Changing an antibody Fv against a bacterial mRNA 3'-end processing factor

The target is an mRNA 3'-end processing factor from bacteria, or possibly one domain of it: MAHANPIQIQKYLKGVDYPAHKADLIKNAKKMGADDNVCASLEQLPDKEFQTPADVSEEFKGNSDDQVRH

The starting binder is an Fv with a heavy chain (HC) and a light chain (LC): VH: EVQLVESGAEVKKPGASVKVSCKASGYTFTNYAMHWVRQAPGQRLEWMGWILVKYDKPKYSQKFQDRVTITRDTSASTAYMELSSLRSEDTAIYYCARLPEFFNWYYEDDDDEEEDYWGQGTLVTVSS VL: QSALTQPASVSGSPGQSITISCTGTSSDVERFYFVSWFQQHPGKAPKLMLYDNSKRASGVSSRFSGSKSGNTASLTISGLQAEDEADYYCSSPVNVLRMVFGGGTKLTVL

Structure prediction before any mutation:
Amino acid sequence: MAHANPIQIQKYLKGVDYPAHKADLIKNAKKMGADDNVCASLEQLPDKEFQTPADVSEEFKGNSDDQVRH
Amino acid sequence: EVQLVESGAEVKKPGASVKVSCKASGYTFTNYAMHWVRQAPGQRLEWMGWILVKYDKPKYSQKFQDRVTITRDTSASTAYMELSSLRSEDTAIYYCARLPEFFNWYYEDDDDEEEDYWGQGTLVTVSS
Amino acid sequence: QSALTQPASVSGSPGQSITISCTGTSSDVERFYFVSWFQQHPGKAPKLMLYDNSKRASGVSSRFSGSKSGNTASLTISGLQAEDEADYYCSSPVNVLRMVFGGGTKLTVL
Repeated sequence: MAHANPIQIQKYLKGVDYPAHKADLIKNAKKMGADDNVCASLEQLPDKEFQTPADVSEEFKGNSDDQVRH
Repeated sequence: EVQLVESGAEVKKPGASVKVSCKASGYTFTNYAMHWVRQAPGQRLEWMGWILVKYDKPKYSQKFQDRVTITRDTSASTAYMELSSLRSEDTAIYYCARLPEFFNWYYEDDDDEEEDYWGQGTLVTVSS
Repeated sequence: QSALTQPASVSGSPGQSITISCTGTSSDVERFYFVSWFQQHPGKAPKLMLYDNSKRASGVSSRFSGSKSGNTASLTISGLQAEDEADYYCSSPVNVLRMVFGGGTKLTVL
């Protein structure tokens, strides 16, 4: 199973008005032409209100050195 | 045209703080992140951090996170970087920059060529 | 955080092609998704040459090209010219929300 790259996911979230919920992110991603892998990754997000694009990216930190070094 | 104009050179003593300003013009300031990058004489570029201008949300390099504060004033189209507890090793040129990055807060066509924009650099000298 | 690894220096003669490498750790997929290259002449601010691995910035000569494979990105300069003598830095994202510069490579044109 392929995981979408967090940086690539943000490409499909351009233009989202924050604060935003998961459903709003997925709607925007589909509008931007996101494939099933990107949409599946967004579906794994917690069902909460995200205040900034950076807060969405924080949920994908498990793939980075910064996450390892906490 | 896009311009980033930084505040003038500063001389500081160890233990002091410095706050460098970066005034942006020629574009919608809130649509882009602003980066801060420094370079000590003869040394490599070091990324210090950035700020999501629209959201007042900074992120810092691990090296500097205990001493750096990045802020902005949207009414003045100005970003700021403050570095505290200065040491002689902090003697460097400090740049603000609008760089290509993995976030784009405004919907634009990604097929256009990108440009970077840098301030002129602010020399901060830390000496006793 | 950790610098991306670049050779300290490379050299070439006018008209030749040279390649500068930029290598990160294999465990950070984000590190090489969006790789940029900057040129810096002495006393000047850096200037973007390539972004998104291989896209040329505005006004950059087609002599500059970029690629990546796995955890290594490459900048290639063909038809080397005296004015290409400069320091070259790669950059990439680290841990999603941060970026890093490589240690820099001094290009000498002999």

Numbering runs sequentially along each chain. The site joins a helical stretch of the target around I7, Q10 and K11, a loop from K14 to Y18, and a second helix from P53 to K61. All structures and effects here are predicted, and none rests on measured binding. Each mutant is built on, and compared with, the best design so far, called the reference.

What does LC E30G do? This CDR-L1 glutamate lies against target P6 and I7. Predicted affinity is about the same, so the starting design remains the reference. Glycine makes no lasting contact, and some CDR-H3 contacts rearrange. The glutamate seems to contribute little.

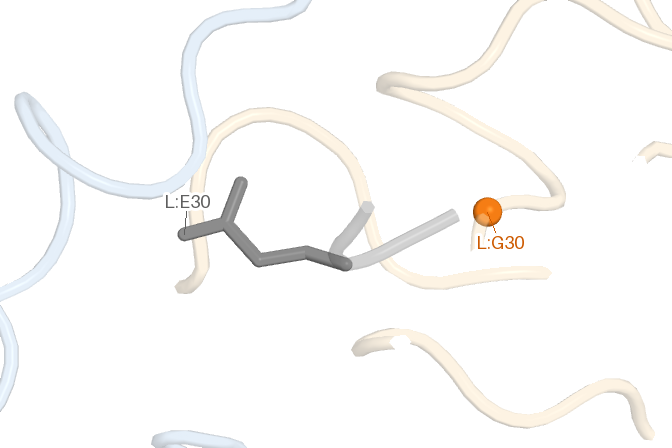
LC E30G, with the old binder overlaid on the new pose and no target residue near enough to draw; close-ups show old side chains in gray, new ones in orange and target residues in blue. Each close-up shows one of several predicted models, with close polar atoms joined by dashes; the discussion ignores those that don't recur across predictions.

How does HC Y55F fare? The CDR-H2 tyrosine rests against target Y18, T52 and P53. Removing its hydroxyl is expected to help, and this mutant becomes the reference. Phenylalanine keeps the same partners while the binder settles differently, bringing HC F103 onto target P53 and breaking the salt bridge from HC D110 to target K14. This largely nonpolar patch may prefer a ring with no polar group to accommodate.

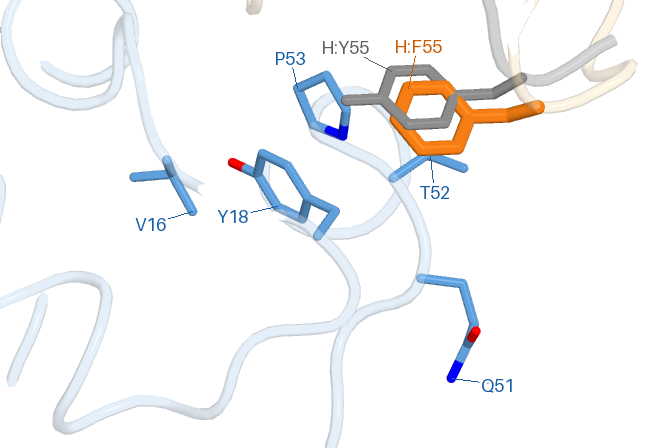
HC Y55F beside target Y18, T52 and P53.

What about LC V96N? In CDR-L3, the valine touches target P6, I7 and S57. Predicted affinity is much higher, and the change is carried forward. Asparagine has no steady partner on the target, but HC K57 gains a salt bridge to target E58, and LC L97 moves from target E58 and K61 to S57. The contacts do not readily explain so large a gain, which may be indirect.

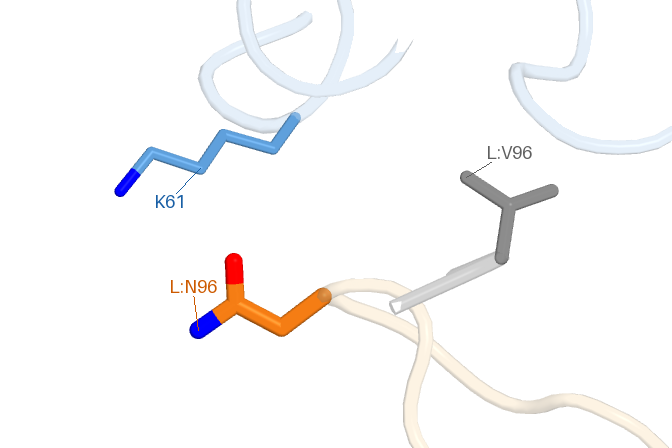
LC V96N near target K61, with the old binder overlaid on the new pose.

What happens with HC K57Y, P100V and D111E together? HC K57 touches target A54 and forms salt bridges with D55 and E58, while the other two, in CDR-H3, have no regular contact. The combination is expected to hurt and is dropped. Tyrosine still reaches target A54 but cannot pair with the acids, HC V100 stays clear, and HC E111 only grazes target K14. Losing the positive charge is a plausible cause, though it is not tested alone.

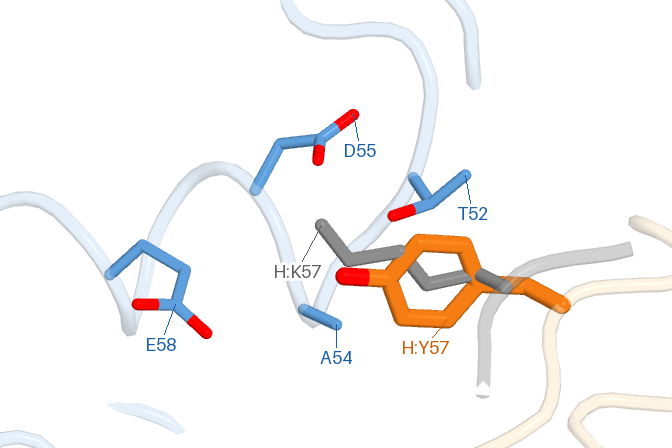
HC K57Y among target T52, A54, D55 and E58.

And if HC K57Y comes with HC L52S and LC P93Y? Besides the lysine's salt bridges, this involves the leucine's contact with target P53 and the proline's with target I7. Predicted affinity is far lower, and the reference stays. The complex cannot be modelled reliably, so the new contacts are unknown. Disturbing both helices' partners at once may be too much, but no single change can be blamed.

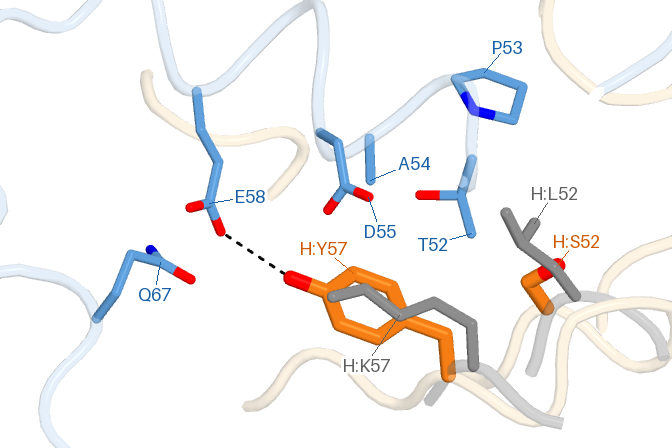
HC K57Y and L52S near target P53, A54, D55 and E58.

Does HC E108P matter? This CDR-H3 glutamate has no steady contact with the target. The mutant has lower predicted affinity and is set aside. Proline makes no contact either, so any explanation is indirect, perhaps a restriction of the loop's backbone in this sequence context.

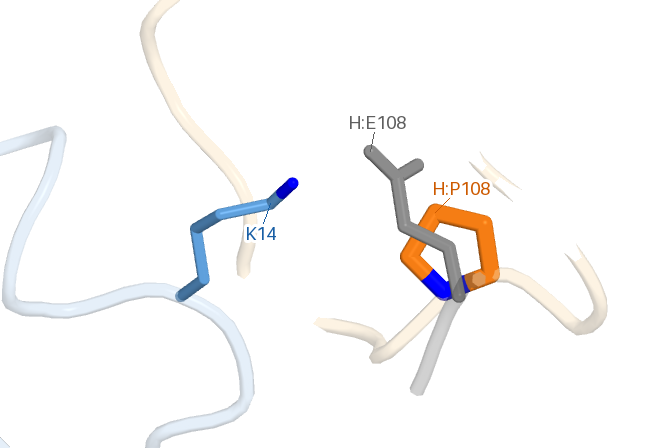
HC E108P near target K14.

What comes of HC F102M, HC Y106F and LC R31G? HC F102 sits against target I7, and HC Y106 brushes G15. LC R31 has a hydrogen bond to target H3 and a salt bridge to D65. Together the changes are expected to hurt badly, and none is kept. The new HC residues retain their partners, but glycine loses both polar links and the binder repositions. The arginine may be an anchor, although a poorer fit of methionine could also contribute.

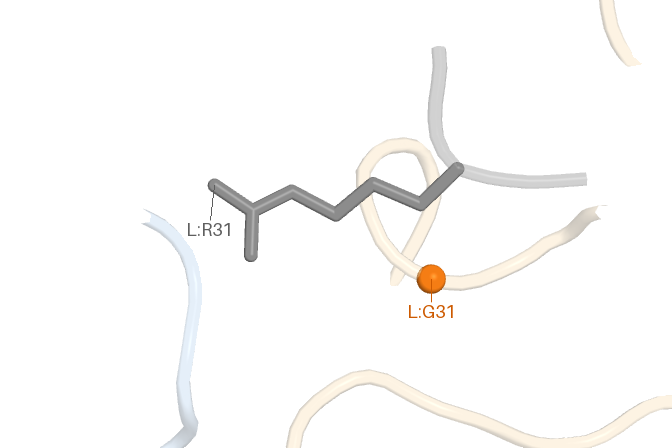
LC R31G, with the old binder overlaid on the new pose and no target residue close enough to show.

How does HC F55A compare? The phenylalanine covers target Y18, T52 and P53. With alanine, predicted affinity is far lower, leaving the reference in place. No dependable binding arrangement emerges. A methyl group probably cannot fill the space that either aromatic ring occupies, and this lone change marks the position as a likely anchor.

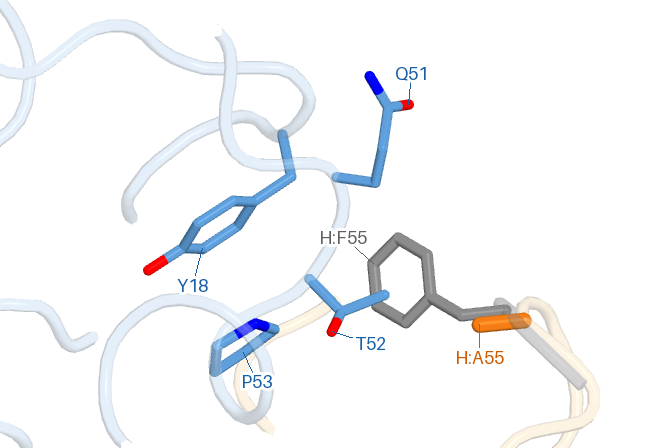
HC F55A beside target Y18, Q51, T52 and P53.

What is the effect of HC F103T? This CDR-H3 ring spans both helices, touching target Q10, P53, A54 and S57. The change is expected to hurt greatly and is discarded. Threonine holds none of those contacts, and the binder shifts, with HC W105 reaching target Q10. A short, polar side chain seems unable to bridge the gap.

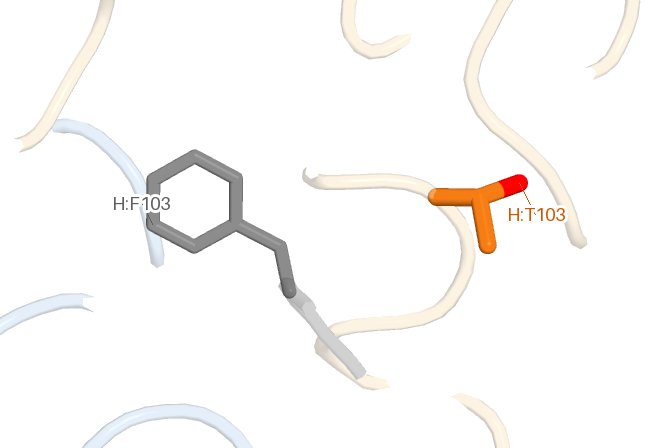
HC F103T, with the old binder overlaid on the new pose and no target residue within drawing range.

What if HC F55I, K57H and F102N are combined? The original residues meet the target's Y18 patch, its acidic helix face and I7, respectively. Predicted affinity is much lower, so the reference holds. The binder's placement is too uncertain to read contacts from. Two rings and a dependable positive charge go at once, and any of these losses could matter.

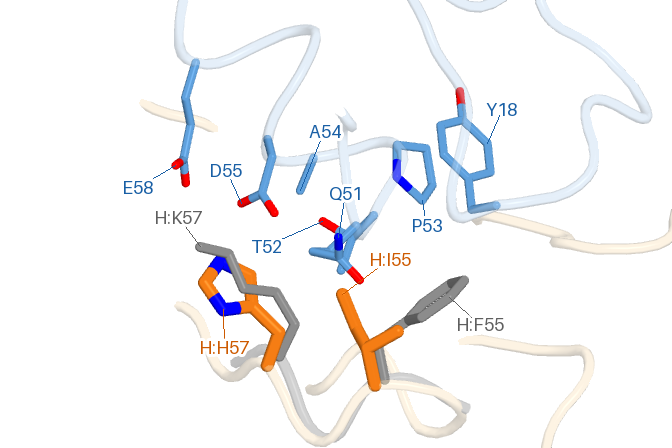
HC F55I and K57H, with the mutant overlaid on the earlier design's pose, near target Y18, P53, D55 and E58.

Where do HC Y107D, HC E108P and LC V94T lead? None of these residues steadily touches the target in the reference. Predicted affinity is higher, and all three changes enter the new reference. HC D107 and P108 skim target G15, and LC T94 skims I7. LC F34 gains contact with target I7 and LC L97 with E58, while salt bridges from HC K57 to target E58 and LC D52 to target K11 disappear. Altered loop shapes may be responsible. Since HC E108P alone is expected to hurt, either its effect depends on its companions or they outweigh it.

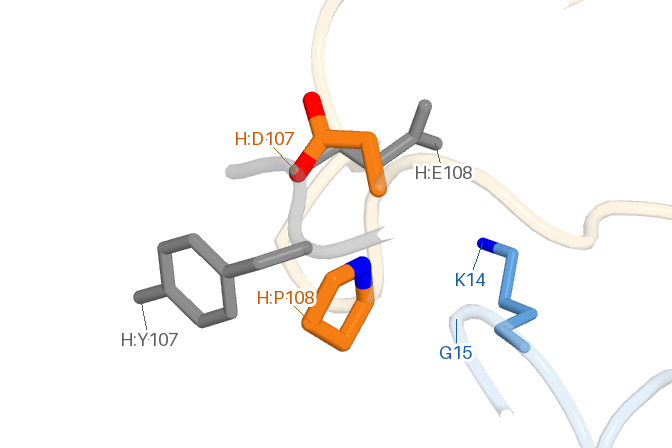
HC Y107D and E108P near target K14 and G15.

What does LC E30G do in this background? The glutamate now has no consistent target partner. Predicted affinity is essentially unchanged, and the change is not adopted. Glycine comes just within reach of target D65, and LC N96 meets K61. Again this side chain appears dispensable.

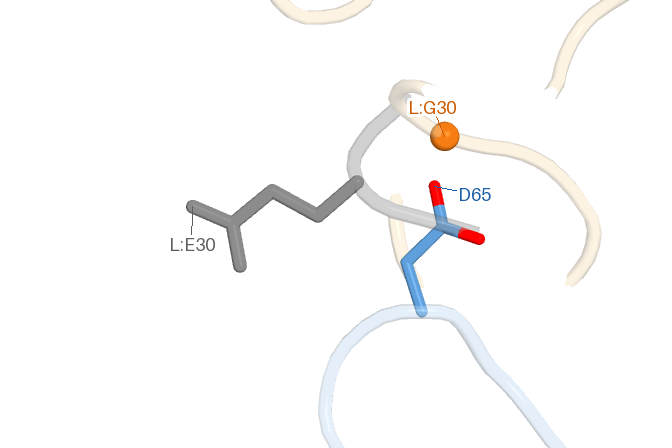
LC E30G near target D65.

How do HC N104R, HC Y106R and LC L97G fare? HC N104 lies against target K14 and forms a backbone-to-backbone hydrogen bond with G15, which HC Y106 lightly touches. LC L97 rests on target S57 and E58. The set is expected to hurt severely and is rejected. Modelling gives no trustworthy complex. The arginines may be repelled by target K14, and glycine removes the leucine's packing surface, but these effects cannot be separated.

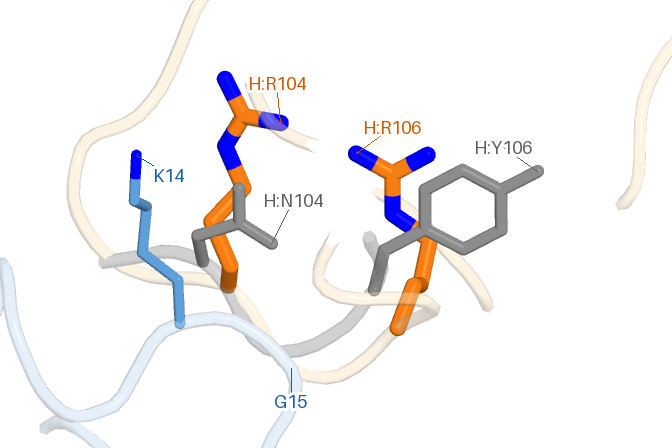
HC N104R and Y106R beside target K14 and G15.

Does HC E113D make a difference? This CDR-H3 glutamate makes no sustained target contact. Predicted affinity holds about level, and the reference stands. Aspartate also stays clear, though HC P108 now touches target K14. Shortening a side chain away from the interface while keeping its charge probably disturbs little.

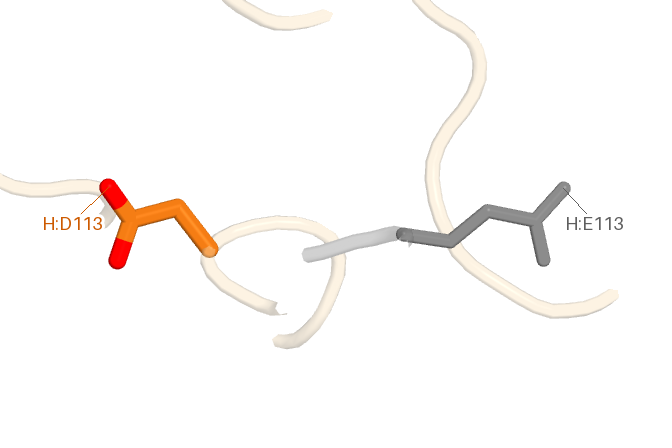
HC E113D, with the old binder overlaid on the new pose and no target residue near enough to appear.

What follows from HC F103G, HC D110E and LC F34M? HC F103 bridges the target's helices, HC D110 grazes target K14, and LC F34 lies against target I7 and K11. Predicted affinity is far lower, and the mutant is dropped. Glycine loses the ring's contacts, glutamate still only grazes target K14, and methionine meets target Q8 instead. As the binder moves, HC W105 leaves target Y18 for Q10 and A54. The result resembles HC F103T, suggesting the missing ring matters, though the other changes may share the blame.

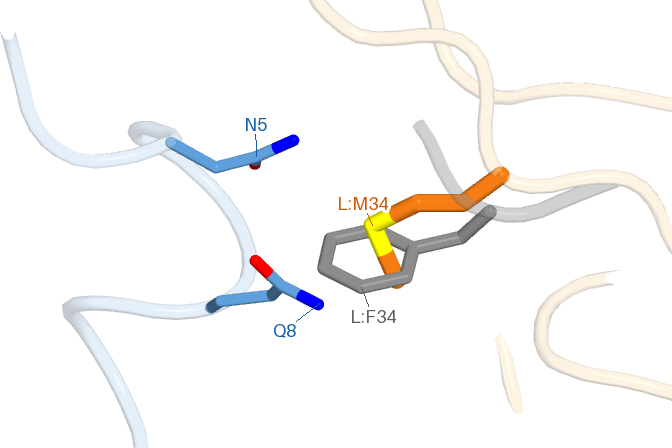
LC F34M near target N5 and Q8, with the old binder overlaid on the new pose.

The best design overall carries HC Y55F, Y107D and E108P with LC V94T and V96N: VH: EVQLVESGAEVKKPGASVKVSCKASGYTFTNYAMHWVRQAPGQRLEWMGWILVKFDKPKYSQKFQDRVTITRDTSASTAYMELSSLRSEDTAIYYCARLPEFFNWYDPDDDDEEEDYWGQGTLVTVSS VL: QSALTQPASVSGSPGQSITISCTGTSSDVERFYFVSWFQQHPGKAPKLMLYDNSKRASGVSSRFSGSKSGNTASLTISGLQAEDEADYYCSSPTNNLRMVFGGGTKLTVL

Its predicted affinity is much higher than that of the starting design, and its interface is modelled with moderate confidence.

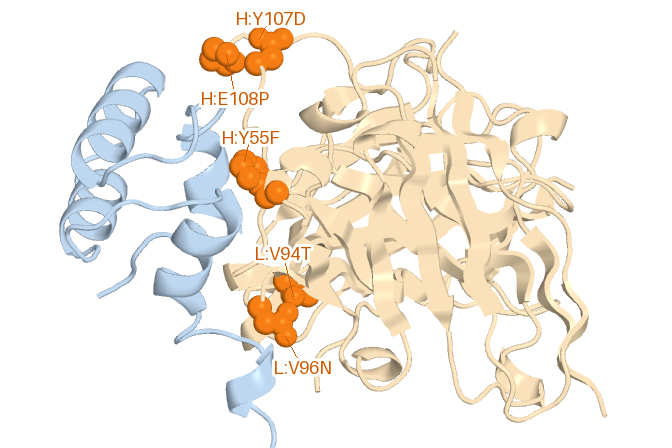
The final complex, with the target in pale blue, the binder in pale orange and side chains that differ from the start as orange spheres.

What does this target want from a binder? Most clearly, the predictions favor two aromatic anchors: HC F55 over target Y18, T52 and P53, where phenylalanine outperforms tyrosine, and HC F103 between target Q10 and the P53 helix. They also favor asparagine over valine at LC 96, for reasons that remain unclear.

With less certainty, because the evidence comes from combined changes, they favor nonpolar side chains around target I7 (HC F102, LC F34 and LC P93), leucines at HC 52 and LC 97, a positive HC K57 facing target D55, and keeping LC R31 and HC N104. HC K59 also pairs with target E58, but is untested. LC 30 tolerates glycine and HC 113 aspartate. The predictions argue against shrinking either aromatic anchor and, more tentatively, against placing arginines beside target K14 or introducing HC P108 on its own.